The target is a LysR family transcriptional regulator from Pseudomonadota, and the sequence used here may be just one domain of it.

Target sequence: MKPGESATETVLVDRERTIGFMGEAGRVYSTPSMVSDVEYACLRLIQKHLPEGQSSVGGHVAVDHLAPTPLGARVRISVTVTAVDGRRVTLDARVHDAIELVGSGTHVRHVVDIARQIRRIEDKSRRLAEGDV

The binder is a nanobody of 120 residues, numbered sequentially along the chain rather than by an antibody scheme.

Starting binder: QVQLQESGGGLVQPGGSLRLSCAASGSSISSYDMGWYRQDPGKGRELVALISSRGGTSYAGSVKGRFTISRDNAKNTVYLEMSSLKPEDTAVYYCNADKLETWPISDEFWGQGTQVTVSS

Modelled complex:
Amino acid sequence: MKPGESATETVLVDRERTIGFMGEAGRVYSTPSMVSDVEYACLRLIQKHLPEGQSSVGGHVAVDHLAPTPLGARVRISVTVTAVDGRRVTLDARVHDAIELVGSGTHVRHVVDIARQIRRIEDKSRRLAEGDV
Amino acid sequence: QVQLQESGGGLVQPGGSLRLSCAASGSSISSYDMGWYRQDPGKGRELVALISSRGGTSYAGSVKGRFTISRDNAKNTVYLEMSSLKPEDTAVYYCNADKLETWPISDEFWGQGTQVTVSS
């Protein structure tokens, strides 16, 4: 996988992706949902370039939420690989609704062997269980 | 930092056996997860076997039952016992050490590889 690889995904801003603190008329695409959608778009782009048994895990995300998008609208999430350094992959993200750019950011993922990560997680689960009173 | 040196590769007939060794220096491997990977020309490295710092093991499906990974922390060495070798096992084999200090991948270190060739 090389810098310049890109993908675009369309997402419906459904109720689950909104936040209701301003009431029903104020429901908009939430910042956490934007971050989640960016992460999954990056994960899927990277996955296309990986052999079976590999995936990627997130190490950093920074997103500016620039404008609101109402419940029921659609957003386009465009992600691009900007750097590859061994297992580390840096991506740029841009999110548009039908009117304007509504989000932009950077995401860093690390290519991992799934078996190694499962073993690491299992070891930590065991250590946490041993430390509970 | 840990440095890794593989040995034990060579030419062997189908059905034969080999034992690979990975000697570590610079640091003790006792706190590392250790692994063996292999690589065909023009492809990425495939995980073959893992052994955790606590001794748990896992294997790729293609080698399960034929290969055994082990570690001897006192000798600072990891082994791969390979039996019932097939032409498909032909590759450069690499030792890997992973010290899990930071998420998602801490420091990992690689040897320079040893060639295994399974051919009549």
């Amino acid at each position: 996988m090389k810098p310049g690889e890109s993908a675009t995904e369309t997402v419906l801003v459904d109720r689950e992706r909104t936040i209701g603190f301003m009431g029903e008329a104020g429901r908009v695409y939430s910042t956490p949902s934007m971050v989640s959608d960016v992460e999954y778009a990056c994960l899927r782009l990277i996955q296309k370039h990986l052999p079976e048994g590999q995936s990627s895990v997130g190490g950093h995300v920074a997103v500016d939420h620039l404008a609101p998008t109402p419940l029921g609208a659609r957003v386009r999430i465009s992600v691009t690989v900007t750097a590859v350094d061994g297992r580390r992959v840096t991506l740029d993200a841009r999110v548009h609704d039908a009117i304007e750019l509504v989000g932009s950011g950077t995401h860093v993922r690390h290519v991992v062997d799934i078996a190694r990560q499962i073993r690491r997680i299992e070891d930590k689960s065991r250590r946490l269980a041993e430390g509970d009173v | 930092q840990v440095q890794l040196q593989e040995s034990g590769g060579g030419l062997v007939q189908p059905g034969g056996s080999l034992r690979l060794s990975c000697a570590a220096s610079g640091s003790s491997i006792s706190s590392y997860d250790m692994g063996w990977y292999r690589q065909d020309p023009g492809k990425g490295r495939e995980l073959v076997a893992l052994i955790s710092s606590r001794g748990g093991t896992s294997y790729a499906g293609s080698v399960k039952g034929r290969f055994t990974i082990s570690r001897d922390n006192a000798k600072n060495t990891v082994y791969l016992e390979m039996s019932s070798l097939k032409p498909e096992d032909t590759a450069v084999y690499y030792c890997n050490a992973d010290k899990l200090e930071t998420w998602p991948i801490s420091d990992e270190f690689w040897g320079q590889g040893t060639q295994v060739t399974v051919s009549s």

The site centres on a helical stretch of the target bearing R116, R119, R120, D123 and R126. Beside it lie strand residues, including V57, H110 and D113, and the loop residue R87. The nanobody meets this surface with CDR2, CDR3 and framework residues Y37 and L47. All structures and binding outcomes here are computed, and none has been measured.

Each candidate carries one or more replacements and is compared with the parent, the best design so far.

Do T57K, D98N and I105V together make the nanobody a weaker binder?

Result: Not weaker; predicted binding is about equivalent, and the parent stays. In CDR3, N98 still rests against target R116 but gives up the aspartate's salt bridge, while the smaller V105 keeps target H110 and loses R87. Position 57 in CDR2 has no steady contact either way. New contacts, such as one from binder W103 to target R120, may offset the losses.

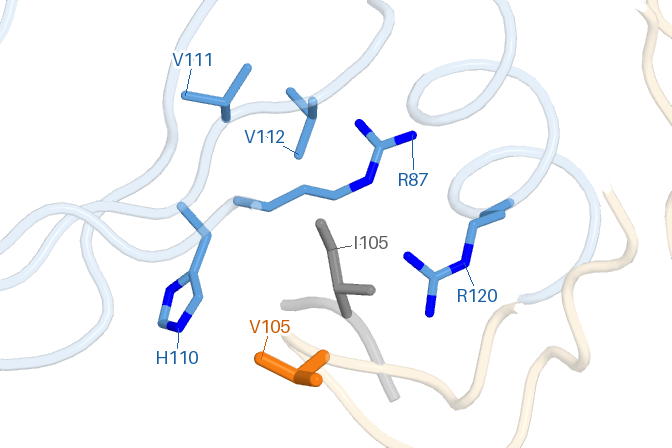
I105V near target R87, H110 and R120, with the old side chain gray, the new one orange and target residues blue. Dashes in these pictures mark polar contacts in a single prediction; the text follows the consensus of the predictions, so the two can differ.

Would E108L likely compromise the binder's hold on the target?

Result: Yes, the predicted hold loosens, and the candidate is dropped. In the parent's CDR3, E108 forms salt bridges with target R87 and R116. Leucine cannot pair with either charge, which probably explains why the candidate has no reliable placement.

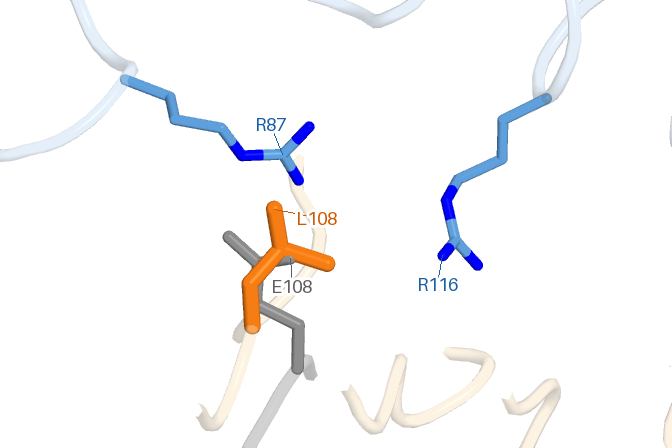
E108L beside target R87 and R116.

Are L50W, D98Y and P104Y together likely to harm binding?

Result: Yes, they are predicted to be harmful and are not kept. Binder L50, in CDR2, lies against target R116, D98 pairs with that arginine, and P104, in CDR3, sits on target V57 and H110. Large rings may crowd these places, but the modelled complex is uncertain and no single replacement can be blamed.

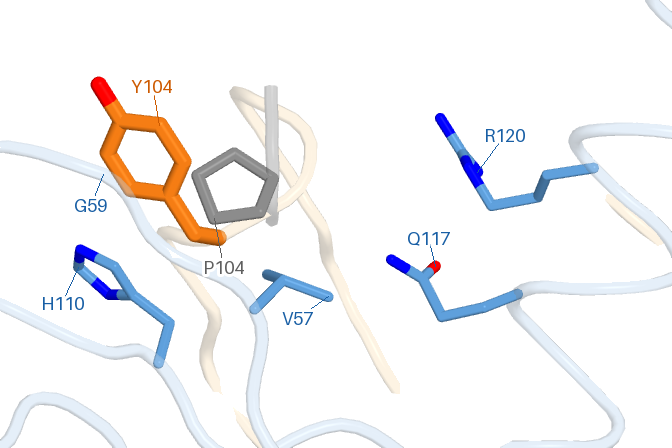
P104Y with target V57, G59, H110, Q117 and R120.

Does combining N96M and L100W give a weaker binder?

Result: No, a stronger one by prediction, and it becomes the parent. Both positions are in CDR3. N96 only grazes target R116, whereas M96 settles against it, and W100 lies on target R120 as leucine did. Arginine's long chain and flat tip suit flexible or aromatic partners, so either replacement could contribute.

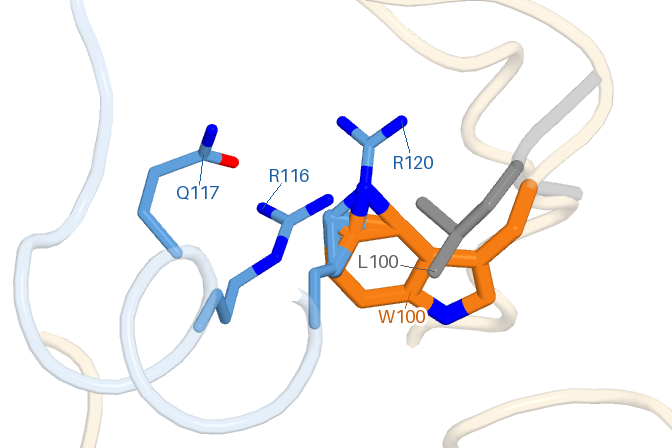
L100W with target R116, Q117 and R120.

Would S106G loosen the nanobody's hold?

Result: Unlikely; the modelled hold stays about the same, so the parent stands. This CDR3 serine only brushes target R116 and R120, and glycine makes no lasting contact. The hydroxyl apparently contributes little.

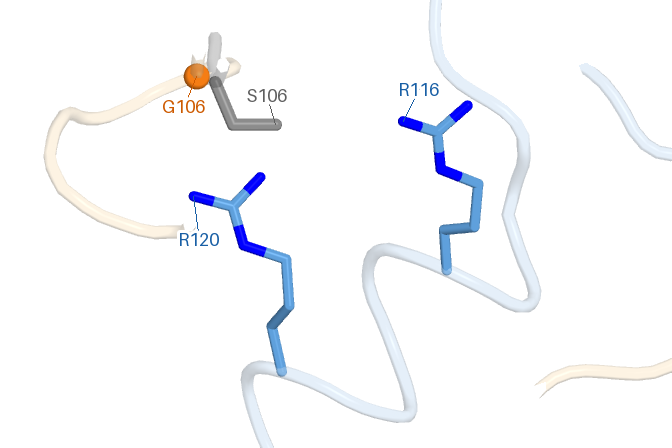
S106G near target R116 and R120.

Is D98K likely to be harmful to binding?

Result: Yes, predicted binding falls sharply, and the candidate is discarded. Lysine removes the salt bridge to target R116 and puts a positive charge in its place, and no dependable pose emerges. Since neutral asparagine was tolerated in the first candidate, repulsion may matter more than the lost bridge.

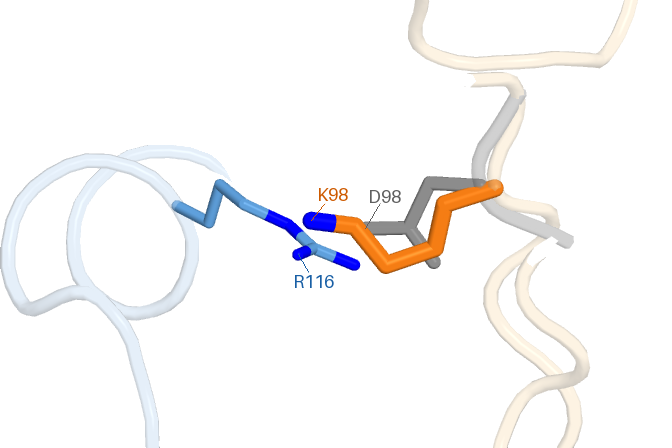
D98K beside target R116, with the candidate laid onto the parent's pose.

Do R54D, W100E and P104F together weaken the binder?

Result: Yes, it is predicted to be far weaker, and the parent stays. In this parent, R54 of CDR2 lies against target R126 and bridges to E130, W100 covers R120, and P104 touches V57, G59 and H110. Acids might seem suited to the arginines, but D54 could repel E130 and E100 gives up a broad ring. With no trustworthy pose, these effects cannot be separated from that of F104.

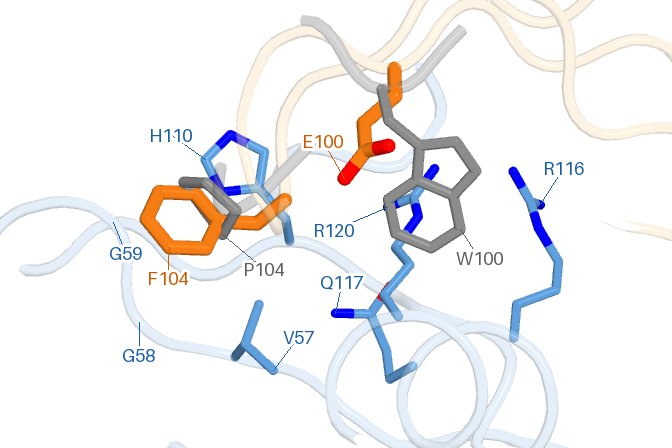
P104F and W100E with target V57, H110, R116 and R120.

Would D98K, W100L and E108Y together compromise the hold?

Result: Yes, severely in the prediction, and none is kept. The candidate removes both acids that pair with target R116, one of which also pairs with R87, and returns to leucine against R120. It cannot be placed with confidence. D98K alone was already very damaging, so this says little about the other two.

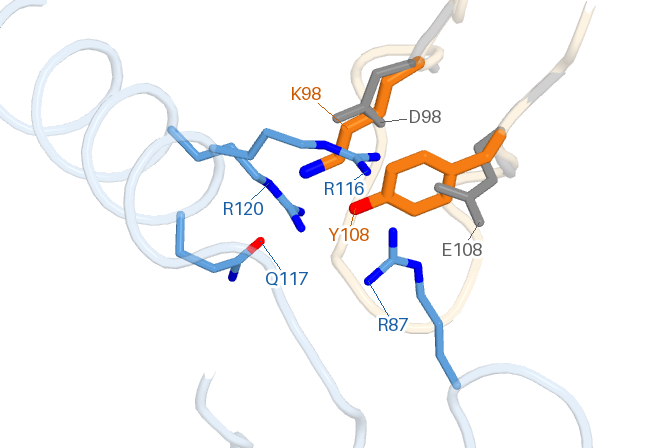
E108Y and D98K near target R87 and R116, with the candidate laid onto the parent's pose.

Are G56L, I105Q and S106A likely to harm binding?

Result: No, their predicted effect is about neutral, and the parent remains. In CDR2, G56 hardly reaches target R119, while leucine contacts R119, D123 and R126. Q105 trades target H110 for R87, and A106 loses serine's faint contacts. The added contact at 56 brings no net gain in this combination.

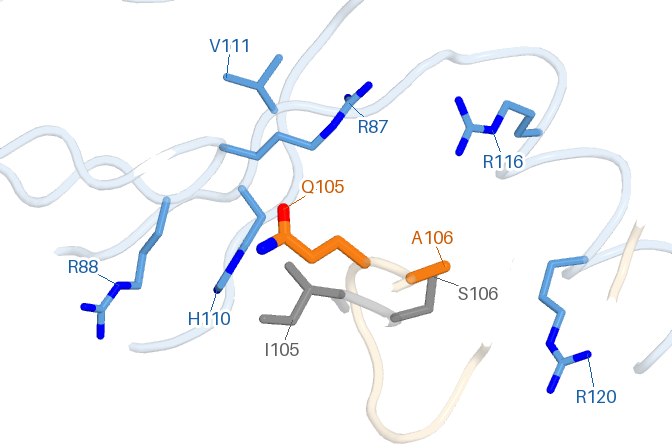
I105Q and S106A near target R87, H110, R116 and R120.

Does L50K make the nanobody a weaker binder?

Result: Yes, much weaker as computed, and it is set aside. Leucine fits against target A115 and R116. Lysine would bring a positive charge into this close contact beside an arginine, a plausible reason why no convincing complex is found.

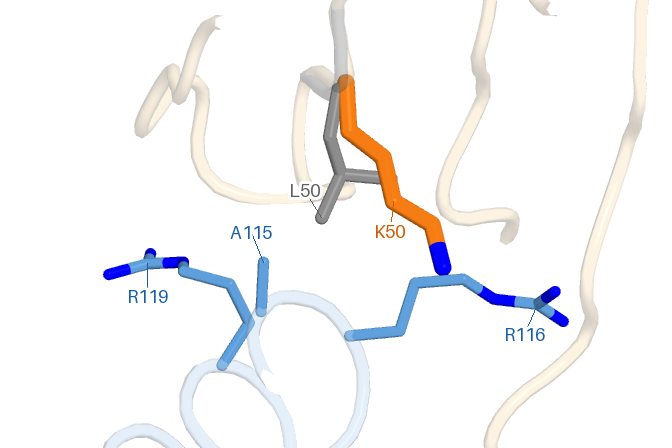
L50K near target A115, R116 and R119, with the candidate laid onto the parent's pose.

Would R54K compromise the hold on the target?

Result: Unlikely; the predicted hold is much the same, and the parent is retained. Lysine loses the bridge to target E130 and only skims D123, but it also ends the close approach to positively charged R126. Loss and relief may cancel, or this position may simply matter little.

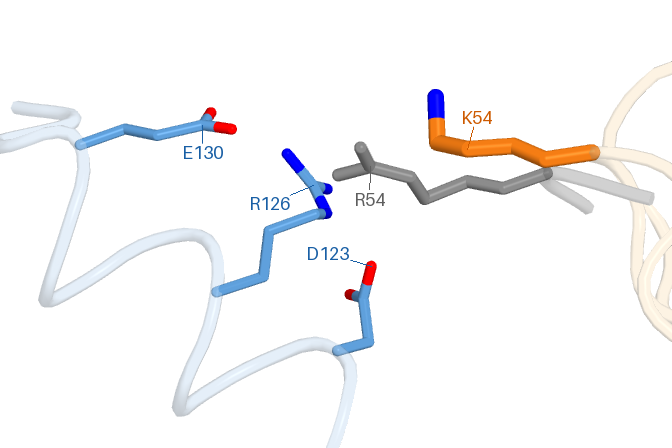
R54K with target D123, R126 and E130.

Is P104R likely to be harmful?

Result: No, it is predicted to be neutral and is not carried forward. Arginine keeps proline's contacts with target V57, G59 and H110 and adds a hydrogen bond to the G58 backbone. Elsewhere, binder Y37 loses its hydrogen bond to target D113, and binder E108 comes close to that same acid, perhaps cancelling the gain.

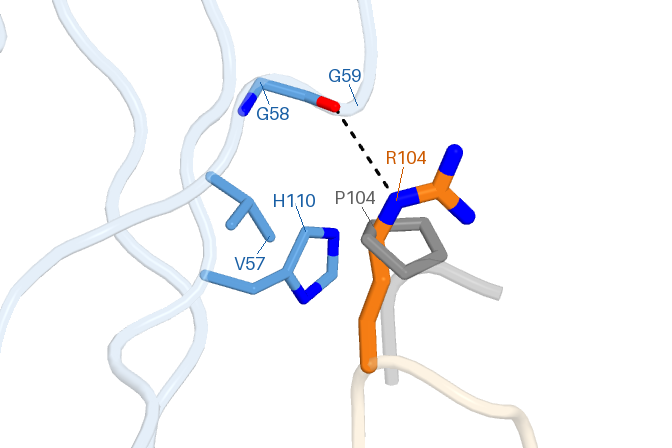
P104R with target V57, G58, G59 and H110.

Does S52T yield a weaker binder?

Result: No, predicted binding is stronger, and this candidate becomes the parent. Both serine and threonine at this CDR2 position lie against target R119. With threonine, D33 in the binder's CDR1 also contacts R119 and forms a salt bridge, although P104 slips off target V57. The extra methyl group may help settle the arginine where the acid can reach it.

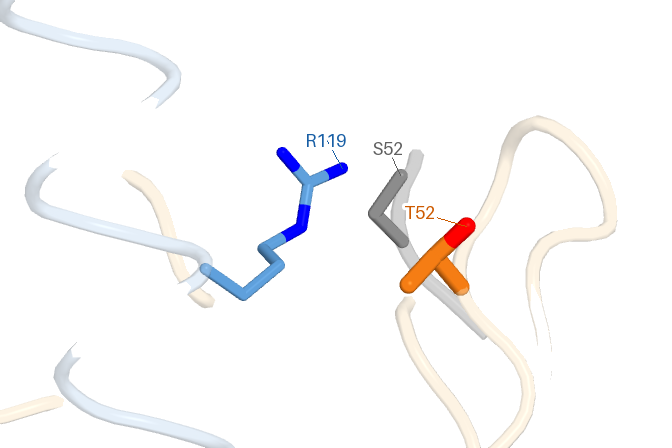
S52T beside target R119.

Would L50Y and P104E together loosen the hold?

Result: Yes, the computed hold is far poorer, so both are dropped. Tyrosine may be too bulky where L50 meets target R116. Glutamate replaces a proline that here only grazes target R120 but may shape the loop. The pose is too uncertain to tell which matters.

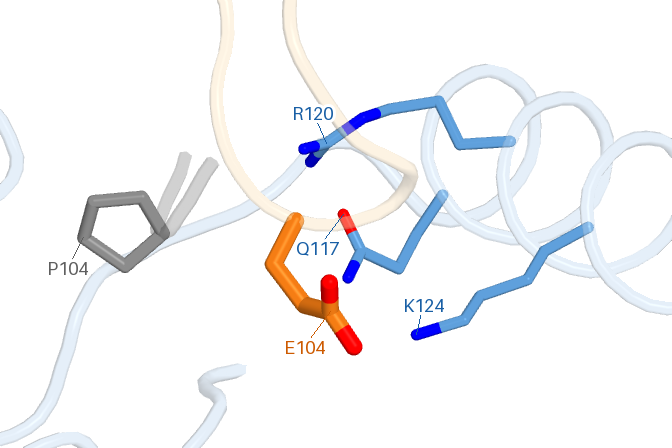
P104E near target Q117, R120 and K124, with the candidate laid onto the parent's pose.

Are S58I and S106F likely to harm binding?

Result: Yes, the pair is predicted to be harmful, and the parent stays. Both serines make only glancing contact, whereas I58, in CDR2, rests on target A115 and F106 spreads across target R87, V112, R116, Q117 and R120. However, binder S53 loses its hydrogen bond to target R119, binder R45 loses its backbone bond to target Q54, and D98 no longer lies as closely against R116. The added bulk may displace better interactions than it creates.

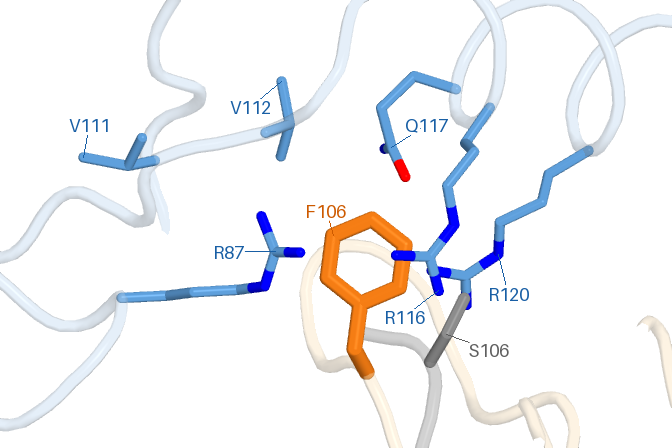
S106F among target R87, V112, R116, Q117 and R120.

Do S58D, E101K and I105S together make a weaker binder?

Result: No, they make a stronger one in the prediction, and all three enter the parent. D58, like serine, scarcely meets target A115. In CDR3, E101 had no steady contact and I105 lay on target H110; now K101 and S105 both make backbone hydrogen bonds to target R120, while W100 loses its own. Binder P104 regains target V57 and gains a backbone bond to Q117. This suggests that the loop sits in a better position, though no one replacement can take the credit.

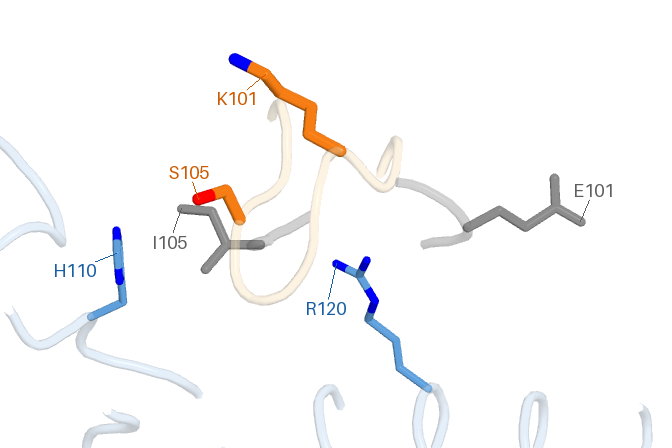
I105S and E101K with target H110 and R120.

Would E108H compromise the binder's hold?

Result: Yes, the predicted loss is large, and the parent is unchanged. Glutamate still bridges target R87 and R116 and lies against the latter. Histidine is polar but normally carries no negative charge, and it gives no credible pose, so polarity alone seems insufficient.

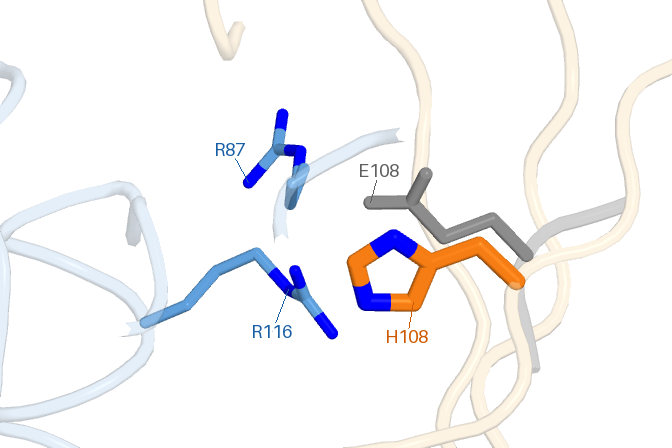
E108H beside target R87 and R116.

Is E108Y on its own likely to be harmful?

Result: Yes, it is predicted to be very harmful and is not kept. Tyrosine can stack on arginine but cannot replace the salt bridges to target R87 and R116, and the binder's placement is again unresolved. Together with leucine and histidine, it points to a need for negative charge here.

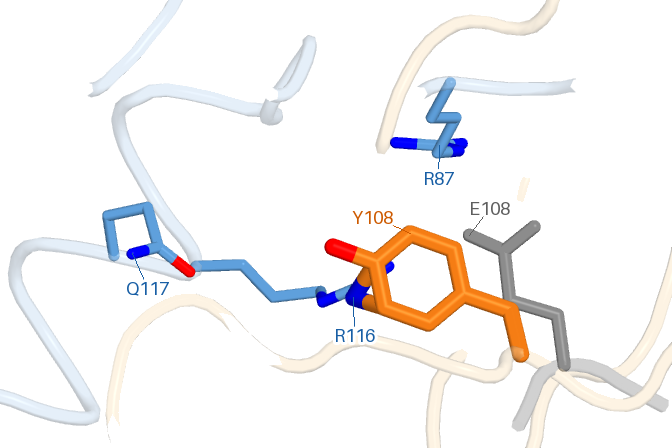
E108Y near target R87, R116 and Q117.

The best design overall carries S52T, S58D, N96M, L100W, E101K and I105S. It is predicted to bind far better than the starting nanobody, and its interface is modelled with confidence.

Final binder: QVQLQESGGGLVQPGGSLRLSCAASGSSISSYDMGWYRQDPGKGRELVALITSRGGTDYAGSVKGRFTISRDNAKNTVYLEMSSLKPEDTAVYYCMADKWKTWPSSDEFWGQGTQVTVSS

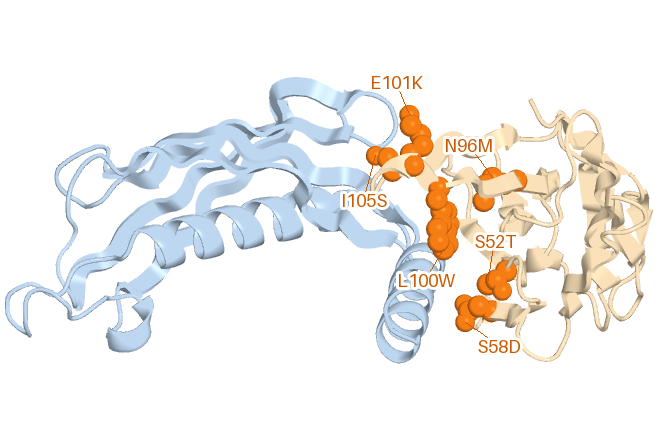
The final complex, with the target pale blue, the binder pale orange and side chains that differ from the start as orange spheres.

The predictions favor a binder built around the target's arginines. Target R116 is best met by acids at binder positions 98 and 108, with E108 also reaching R87, and by nonpolar L50 and M96, while binder Y37 hydrogen-bonds to target R116 and D113. For target R119, the favored arrangement is threonine at 52, a salt bridge from D33 and a hydrogen bond from S53. Target R120 takes the rings of binder W100 and W103 and backbone hydrogen bonds at 101 and 105, while W103 and P104 also cover target V57. The support for M96, W100, D58, K101 and S105 comes only from combinations.

The predictions argue most clearly against losing the acid at 108 or placing lysine at 50 or 98. Aromatic residues at 50, 98, 104 and 106 appear only in poorer combinations, so they call for caution without being individually ruled out. Lysine at 54, arginine at 104 and glycine at 106 are tolerated but bring no predicted gain, and extra contact is not in itself a sign of a better design.